The target is an SCP2 sterol-binding domain-containing protein from Rhabdothermincola.

Target sequence: MLRFLSDEWLAALERAAEAATDAVDPDLDMVIQQVVTDDEGTEVAYHLVLRGGRVRAHRGRASAPTVTFITDRDTAARISQGIQSAQAAFMTGGLRIGGDIRALASQQAAVAGVQDLFGALRAETSY

Starting minibinder sequence: MERERERRRLREVMERKMRPFIEFLRRKFGEDVARRVERRFRRLLRFVFENPEDSEEVLARLKLGMSFAGETTAEEIFAFYDRVERLIEQ

Co-folded model of the target and the binder:
């Protein structure tokens, strides 16, 4: 229904994050930047703000992200479909992590749980 | 003295976490993979202890690698350690 990373998909991501209440560890305080580039060099960026037990999603680049996840489009699609875990992509280099990697390492279990909040969106996503 | 005690405690904590991780690898991939990863893990930890100012990223990646190994193949784990080791070879 919604094409992965399209404007409509990003709008749906923003709504899904707004609808997710008290599903995030209240001790998390970080901004996770996602950057997806295709083989033509076109970039889609969005970021998640994890604060106060809530998640919010915003299009574009954050001014001061805590960590940045960088993938190509195929890797992002495989992760979204569950074909490849984000963890495996990181281990093989297909997902690169920049910024405050120490913050991620100390909070990684809570951050991993955020993906579960977007299951309905994934069910309506086309690739 | 205080710095030395703190470094010793960090080593003890990381070695304690390493043991169940290596045992997990042994069960999943066999003795050869577990032994090879343990050797590389210990080498990287030694770098961390000897270079406290320049090792925070290496330490963070070691922690993430232990947490994420359950979702990987042995080949992916070796590729991961290759990349971490390149951080200290430069």
């Amino acid at each position: 229904m919604l094409r992965f990373l399209s404007d409509e998909w990003l709008a749906a991501l923003e709504r899904a994050a707004e609808a997710a209440t008290d599903a995030v560890d209240p001790d998390l305080d970080m901004v996770i930047q996602q950057v997806v580039t295709d083989d033509e060099g076109t970039e889609v960026a969005y970021h998640l703000v994890l604060r106060g037990g809530r998640v919010r999603a915003h299009r574009g680049r954050a001014s001061a992200p805590t960590v940045t996840f960088i993938t190509d489009r195929d890797t992002a699609a495989r992760i979204s479909q569950g074909i490849q875990s984000a963890q495996a992509a990181f281990m093989t280099g297909g997902l690169r992590i920049g910024g405050d990697i120490r913050a991620l390492a100390s909070q990684q279990a809570a951050v991993a749980g955020v993906q579960d909040l977007f299951g309905a969106l994934r069910a309506e996503t086309s690739y | 003295m205080e710095r030395e005690r703190e470094r010793r405690r960090l080593r003890e904590v990381m070695e304690r976490k390493m043991r169940p991780f290596i045992e997990f690898l042994r069960r999943k991939f066999g003795e050869d993979v577990a032994r090879r990863v343990e050797r590389r893990f210990r080498r990287l930890l030694r770098f961390v202890f000897e270079n406290p100012e320049d090792s925070e990223e290496v330490l963070a990646r070691l922690k993430l690698g232990m947490s994420f190994a359950g979702e990987t193949t042995a080949e992916e784990i070796f590729a991961f350690y290759d990349r971490v080791e390149r951080l200290i070879e430069q």

All structures and binding outcomes here are computer predictions, not measurements.

## Position 9

How does the R9E variant compare with its parent, the starting design, in predicted binding?

Result: Roughly level. Binder position 9 lies in helix 1, and neither arginine nor glutamate keeps up a contact with the target, which probably explains why reversing the charge matters so little. The parent stays.

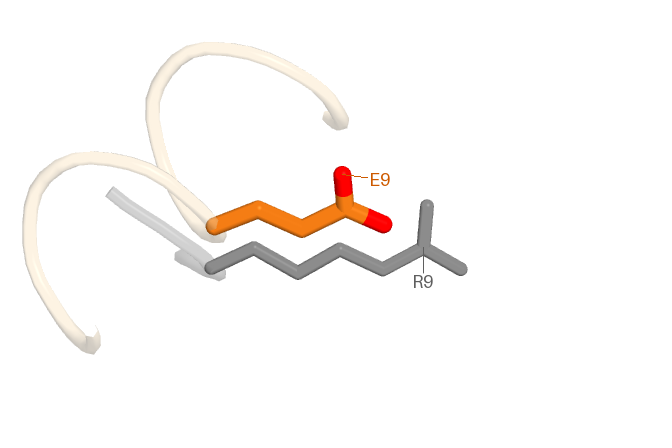
R9E has no target residue near enough to draw; close-ups show the old side chain in gray, the new one in orange and any target residues in blue. Throughout, dashed lines are the polar contacts of just the one model drawn; only those that persist from model to model count as bonds in the text.

## Position 64

Does L64F favor or disfavor formation of the modelled complex?

Result: It disfavors it. Leu64, in binder helix 3, rests against the target's Phe90, Ile101 and Ala105, and the variant cannot be placed reliably. Phenylalanine is also hydrophobic, but its rigid ring may be too bulky for this patch. Leucine stays.

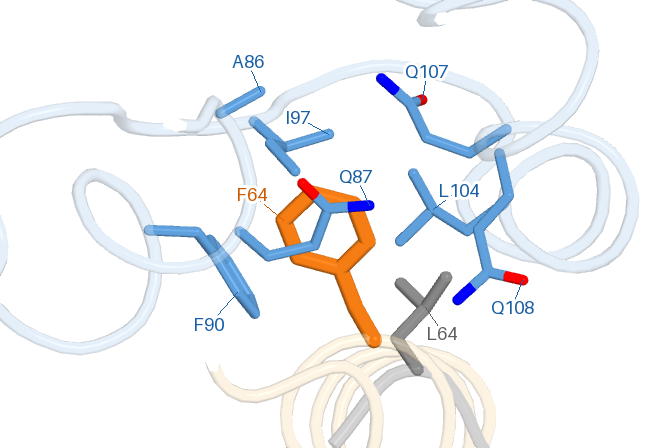
L64F amid target residues including Phe90, Ile97 and Leu104.

## Positions 71 and 76

Is the variant with E71R and E76I predicted to be a stronger binder?

Result: No, a weaker one. In the parent, Glu71 in helix 3 meets the target's Gln87, and Glu76 in helix 4 meets its Thr92. The variant reverses one charge and removes the other, and its position on the target becomes uncertain. Either edit could be responsible, and neither is kept.

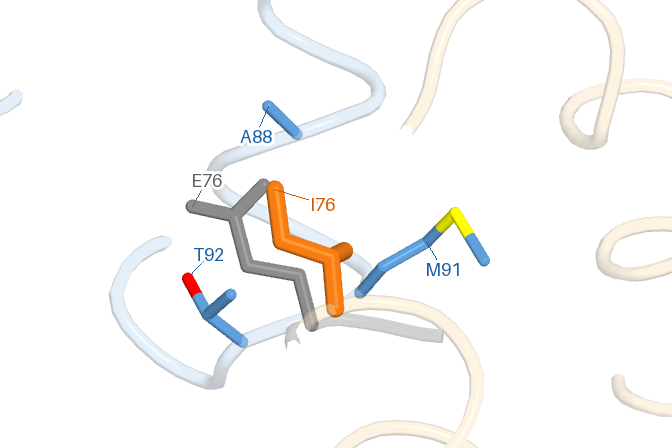
E76I beside target Ala88, Met91 and Thr92.

## Positions 46, 60 and 79

Are R46A, A60D and A79I together expected to help the binder engage the target?

Result: Yes, the predicted benefit is large. In binder helix 4, Ile79 reaches the target's Thr92, which the smaller alanine does not. In helix 3, Ala60 touches target Ile101 and Arg102, while Asp60 touches only Ile101. Position 46, in helix 2, has no lasting contact either way.

Other binder residues shift too. Arg83 gains target Gly93, Glu56 stops packing against Arg102, Arg61 leaves Ile101, and Lys63 comes near the like-charged Arg102. Better packing around Thr92 may contribute, but no edit can be credited alone. This variant becomes the parent.

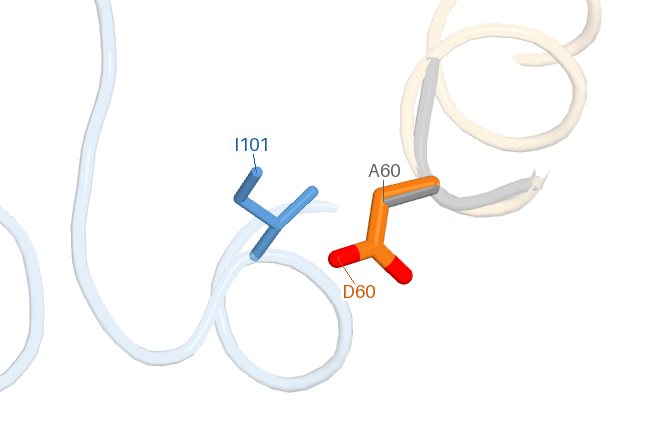
A60D beside target Ile101, with the old binder laid onto the new pose.

## Position 68

Where does F68Q stand against the parent in predicted binding?

Result: Far behind. Phe68, in binder helix 3, nestles among the target's Gln87, Phe90, Met91 and Leu104. With glutamine there, no dependable binding arrangement emerges. This largely hydrophobic site probably needs a nonpolar ring that an amide cannot replace. The edit is dropped.

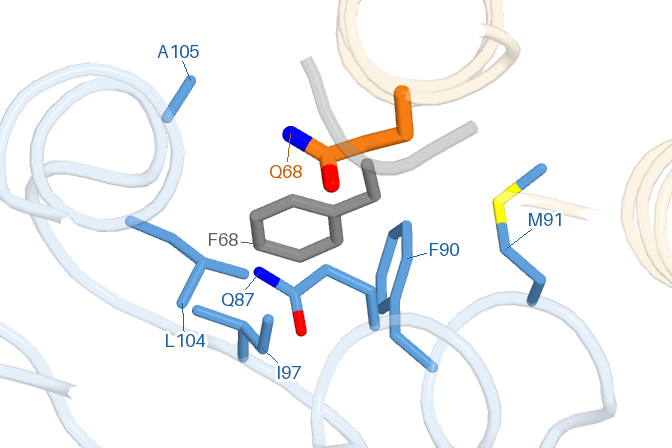
F68Q with target residues including Gln87, Phe90, Met91 and Leu104.

## Position 83

Is complex formation predicted to be favored or disfavored by R83W?

Result: Strongly disfavored. Arg83, in binder helix 4, lies against the target's Thr92 and the loop residue Gly93, whereas the variant's docking is uncertain. A long, flexible, polar-tipped arginine may follow this surface in a way that a broad tryptophan cannot. Arginine remains.

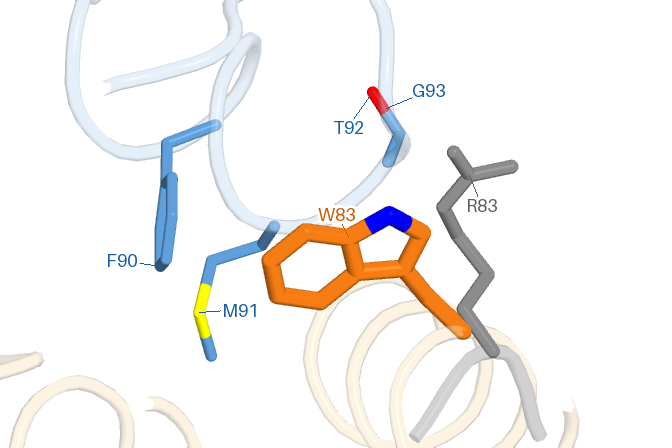
R83W near target Phe90, Met91, Thr92 and Gly93, with the variant laid onto the parent's pose.

## Position 71

Does E71T make a stronger binder in the model?

Result: No, a weaker one. The binder's Glu71 packs against target Gln87, while Thr71 only grazes Gln87 and Ser85. Threonine may be too short to reach the surface well, and it is also less suited to a helix. The parent is unchanged.

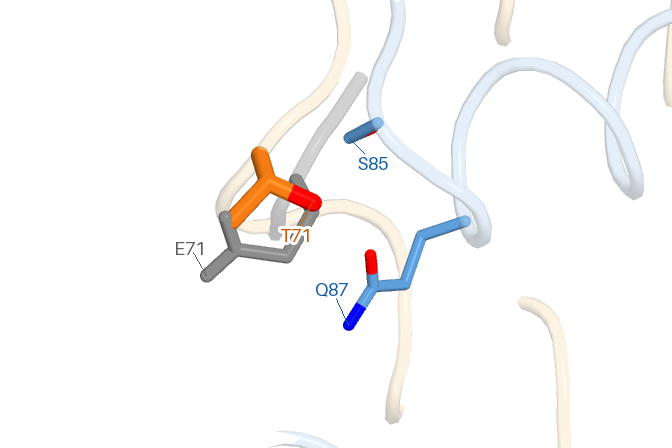
E71T beside target Ser85 and Gln87.

## Positions 79, 80 and 83

Can I79P, F80Y and R83Q be regarded as beneficial for predicted engagement?

Result: No, together they are very detrimental. All three lie in binder helix 4. Pro79 loses the isoleucine's contact with target Thr92, while Tyr80 meets Phe90 and Met91 just as phenylalanine does. Gln83 trades packing on Thr92 and Gly93 for a hydrogen bond to the Met91 backbone. The binder's Thr72 also loses touch with target Ala88.

Proline lacks the backbone NH that a helix uses for hydrogen bonding, so it is a natural suspect, but the edits are not separated. None is carried forward.

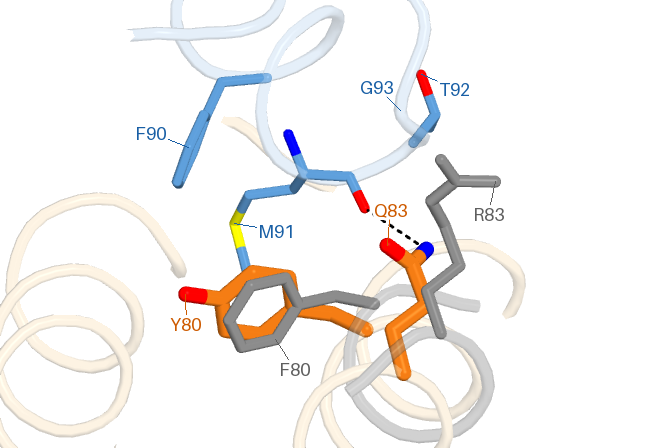
R83Q and F80Y with target Phe90, Met91, Thr92 and Gly93.

## Position 76

How does the E76W variant stack up against the parent in computed binding?

Result: Far behind. The binder's Glu76 leans on target Thr92, and the tryptophan variant finds no trustworthy placement. The edit both adds bulk and removes a negative charge, and either change could matter. Glutamate stays.

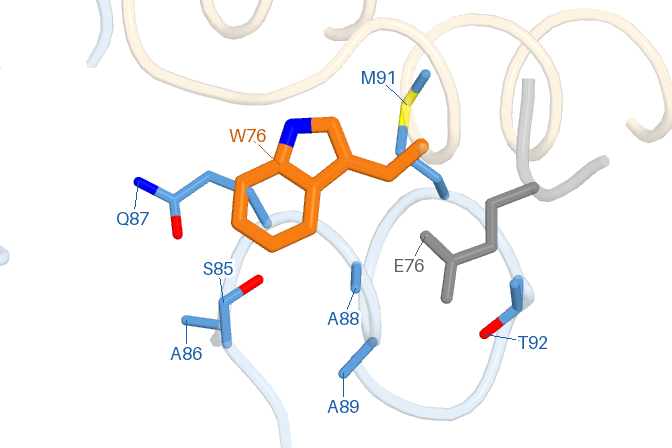
E76W near target residues including Ala88, Met91 and Thr92, with the variant laid onto the parent's pose.

## Position 63

Does the model favor or disfavor complex formation with K63P?

Result: It disfavors it heavily. Lys63, in binder helix 3, sits close to the target's Arg102, an awkward pairing of positive charges. Proline removes that pairing, yet the model can no longer place the binder with confidence. It probably distorts the helix that also carries Leu64 and Phe68. The edit is discarded.

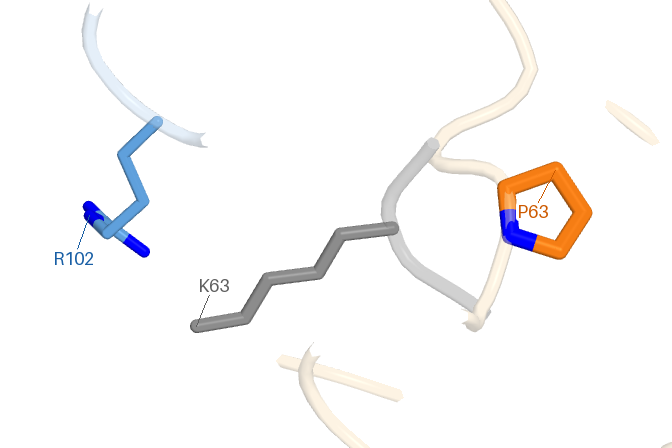
K63P beside target Arg102, with the variant laid onto the parent's pose.

## Positions 68 and 83

Is a variant carrying F68Y and R83L expected to bind more strongly?

Result: No, it is predicted to bind far more weakly. The parent holds the target's Gln87, Phe90, Met91 and Leu104 through Phe68, and its Thr92 and Gly93 through Arg83. The variant's contacts are too uncertain to read. Tyrosine may push a hydroxyl into a nonpolar site, and leucine lacks arginine's reach and polar tip, but their effects cannot be told apart. Both are dropped.

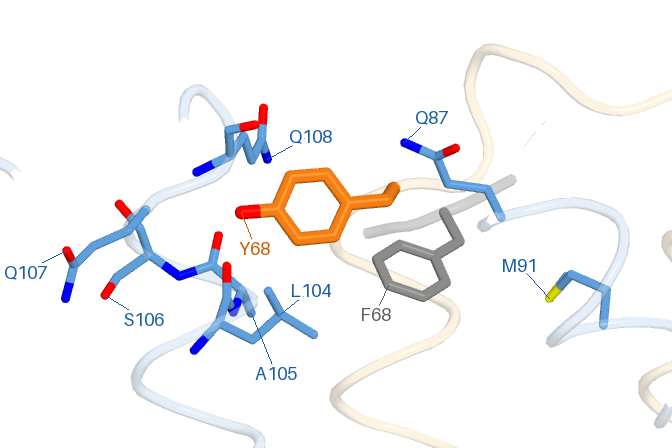
F68Y near target residues including Gln87, Met91 and Leu104, with the variant laid onto the parent's pose.

## Position 76 again

Is E76Q beneficial for engaging the target in the model?

Result: No, it is very detrimental. The binder's Gln76 still packs against target Thr92, so the contacts do not explain the loss. Glutamine is about the size of glutamate but neutral. The isoleucine and tryptophan variants also lack the negative charge, which suggests that it matters, although no salt bridge to the target appears here. Glu76 is retained.

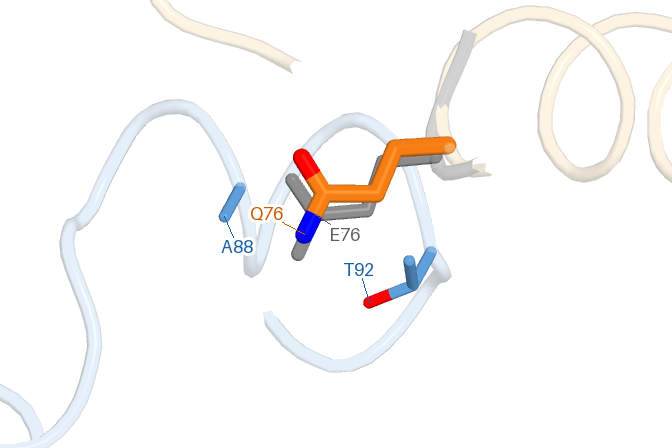
E76Q beside target Ala88 and Thr92.

## Position 63 again

How does K63Y fare against the parent in predicted binding?

Result: It comes out ahead. Where the binder's Lys63 brings a like charge near target Arg102, Tyr63 packs against that arginine, and the binder's Leu59 joins in. An aromatic ring is a good partner for arginine's flat, charged end, and tyrosine, unlike proline, fits into a helix. The gain probably combines less repulsion with more packing. This variant becomes the parent.

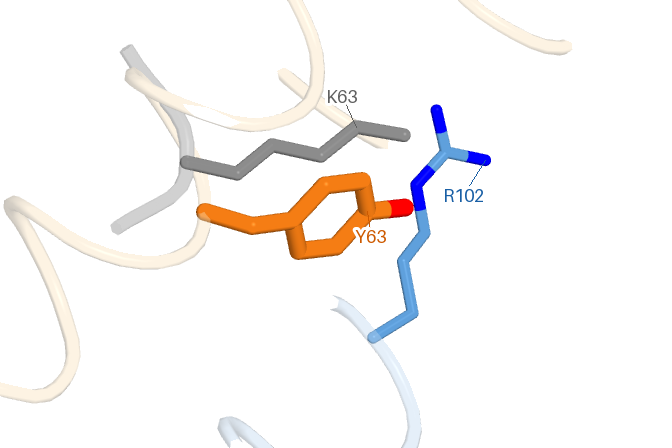
K63Y beside target Arg102.

## Positions 71 and 72

Do E71Y and T72V favor or disfavor the predicted complex?

Result: They favor it. The binder's Tyr71 keeps the glutamate's contact with target Gln87 and extends to Gln108 and Ala112. In the adjoining binder loop, Val72 meets the same target residues as threonine, namely Gln87, Ala88 and Met91, with a methyl in place of the hydroxyl. Broader coverage and a more nonpolar fit could both help, and neither is tested alone. Both edits pass into the new parent.

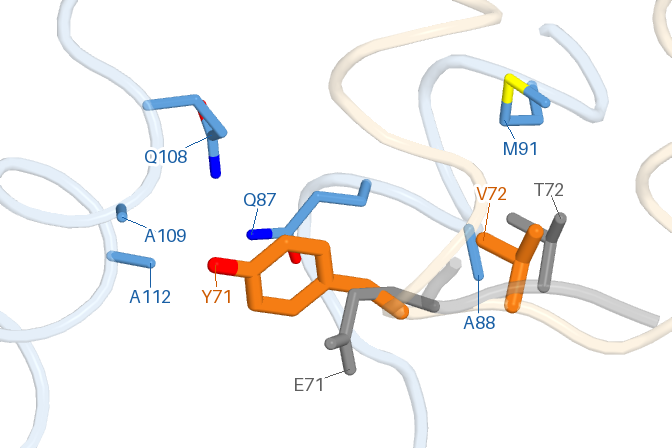
T72V and E71Y with target residues including Gln87, Ala88, Met91, Gln108 and Ala112.

## Positions 6, 23 and 67

Do E6R, E23A and S67V give a stronger predicted binder?

Result: No, a much weaker one. Binder positions 6 and 23, in helix 1, stay clear of the target before and after. In helix 3, Ser67 packs against target Ala105 and hydrogen-bonds to its backbone. Val67 keeps the packing but loses that bond, while adding packing and a backbone hydrogen bond with target Gln108. The binder's Leu59 and Arg83 also lose Arg102 and Gly93, respectively.

The missing serine hydroxyl is a plausible cause, though the distant edits cannot be ruled out. The parent stays.

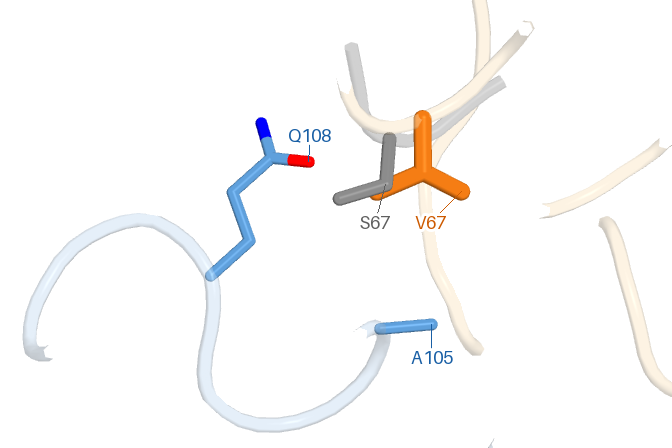
S67V beside target Ala105 and Gln108.

## Position 9 again

Can R9E be regarded as beneficial for predicted engagement in the current parent?

Result: No, it makes little difference. Binder position 9 still has no persistent contact with the target as either residue, and the edit is not kept.

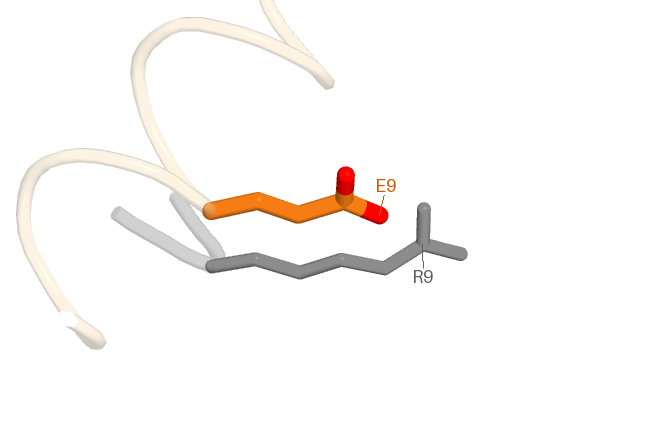
R9E, with no target residue close enough to be drawn.

## What the target favors

The best design carries R46A, A60D, K63Y, E71Y, T72V and A79I. It is predicted to bind far better than the starting design, and its interface is modelled with confidence.

Final sequence: MERERERRRLREVMERKMRPFIEFLRRKFGEDVARRVERRFRRLLAFVFENPEDSEEVLDRLYLGMSFAGYVTAEEIFIFYDRVERLIEQ

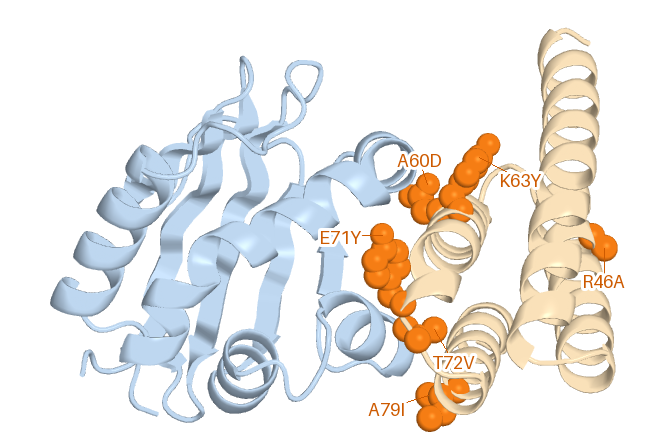
The whole final complex, with the target pale blue, the binder pale orange and side chains that differ from the start as orange spheres.

The predictions favor a hydrophobic center over the target's Phe90, Met91, Ile97, Ile101 and Leu104. The binder covers it with Leu64, Phe68 and Phe80, and the variants support keeping leucine at 64 and a nonpolar ring at 68.

Around target Arg102, they favor an aromatic residue at binder position 63 over lysine. Leu59 packs there too, and Asp60 forms a salt bridge with Arg102 in the final model. Further along helix 3, the small, polar Ser67 bonds to the target's Ala105 backbone. The far-reaching Tyr71 and nonpolar Val72 are favored as a pair, covering target Gln87, Ala88, Met91, Gln108 and Ala112.

Around target Thr92, the favored set is an acidic Glu76, a hydrophobic Ile79 and a long, basic Arg83, although Ile79 is never tested alone.

The predictions argue against proline in the binder's contact helices, a bulky ring at 64 or 83, a polar side chain at 68, a short one at 71 and loss of the negative charge at 76.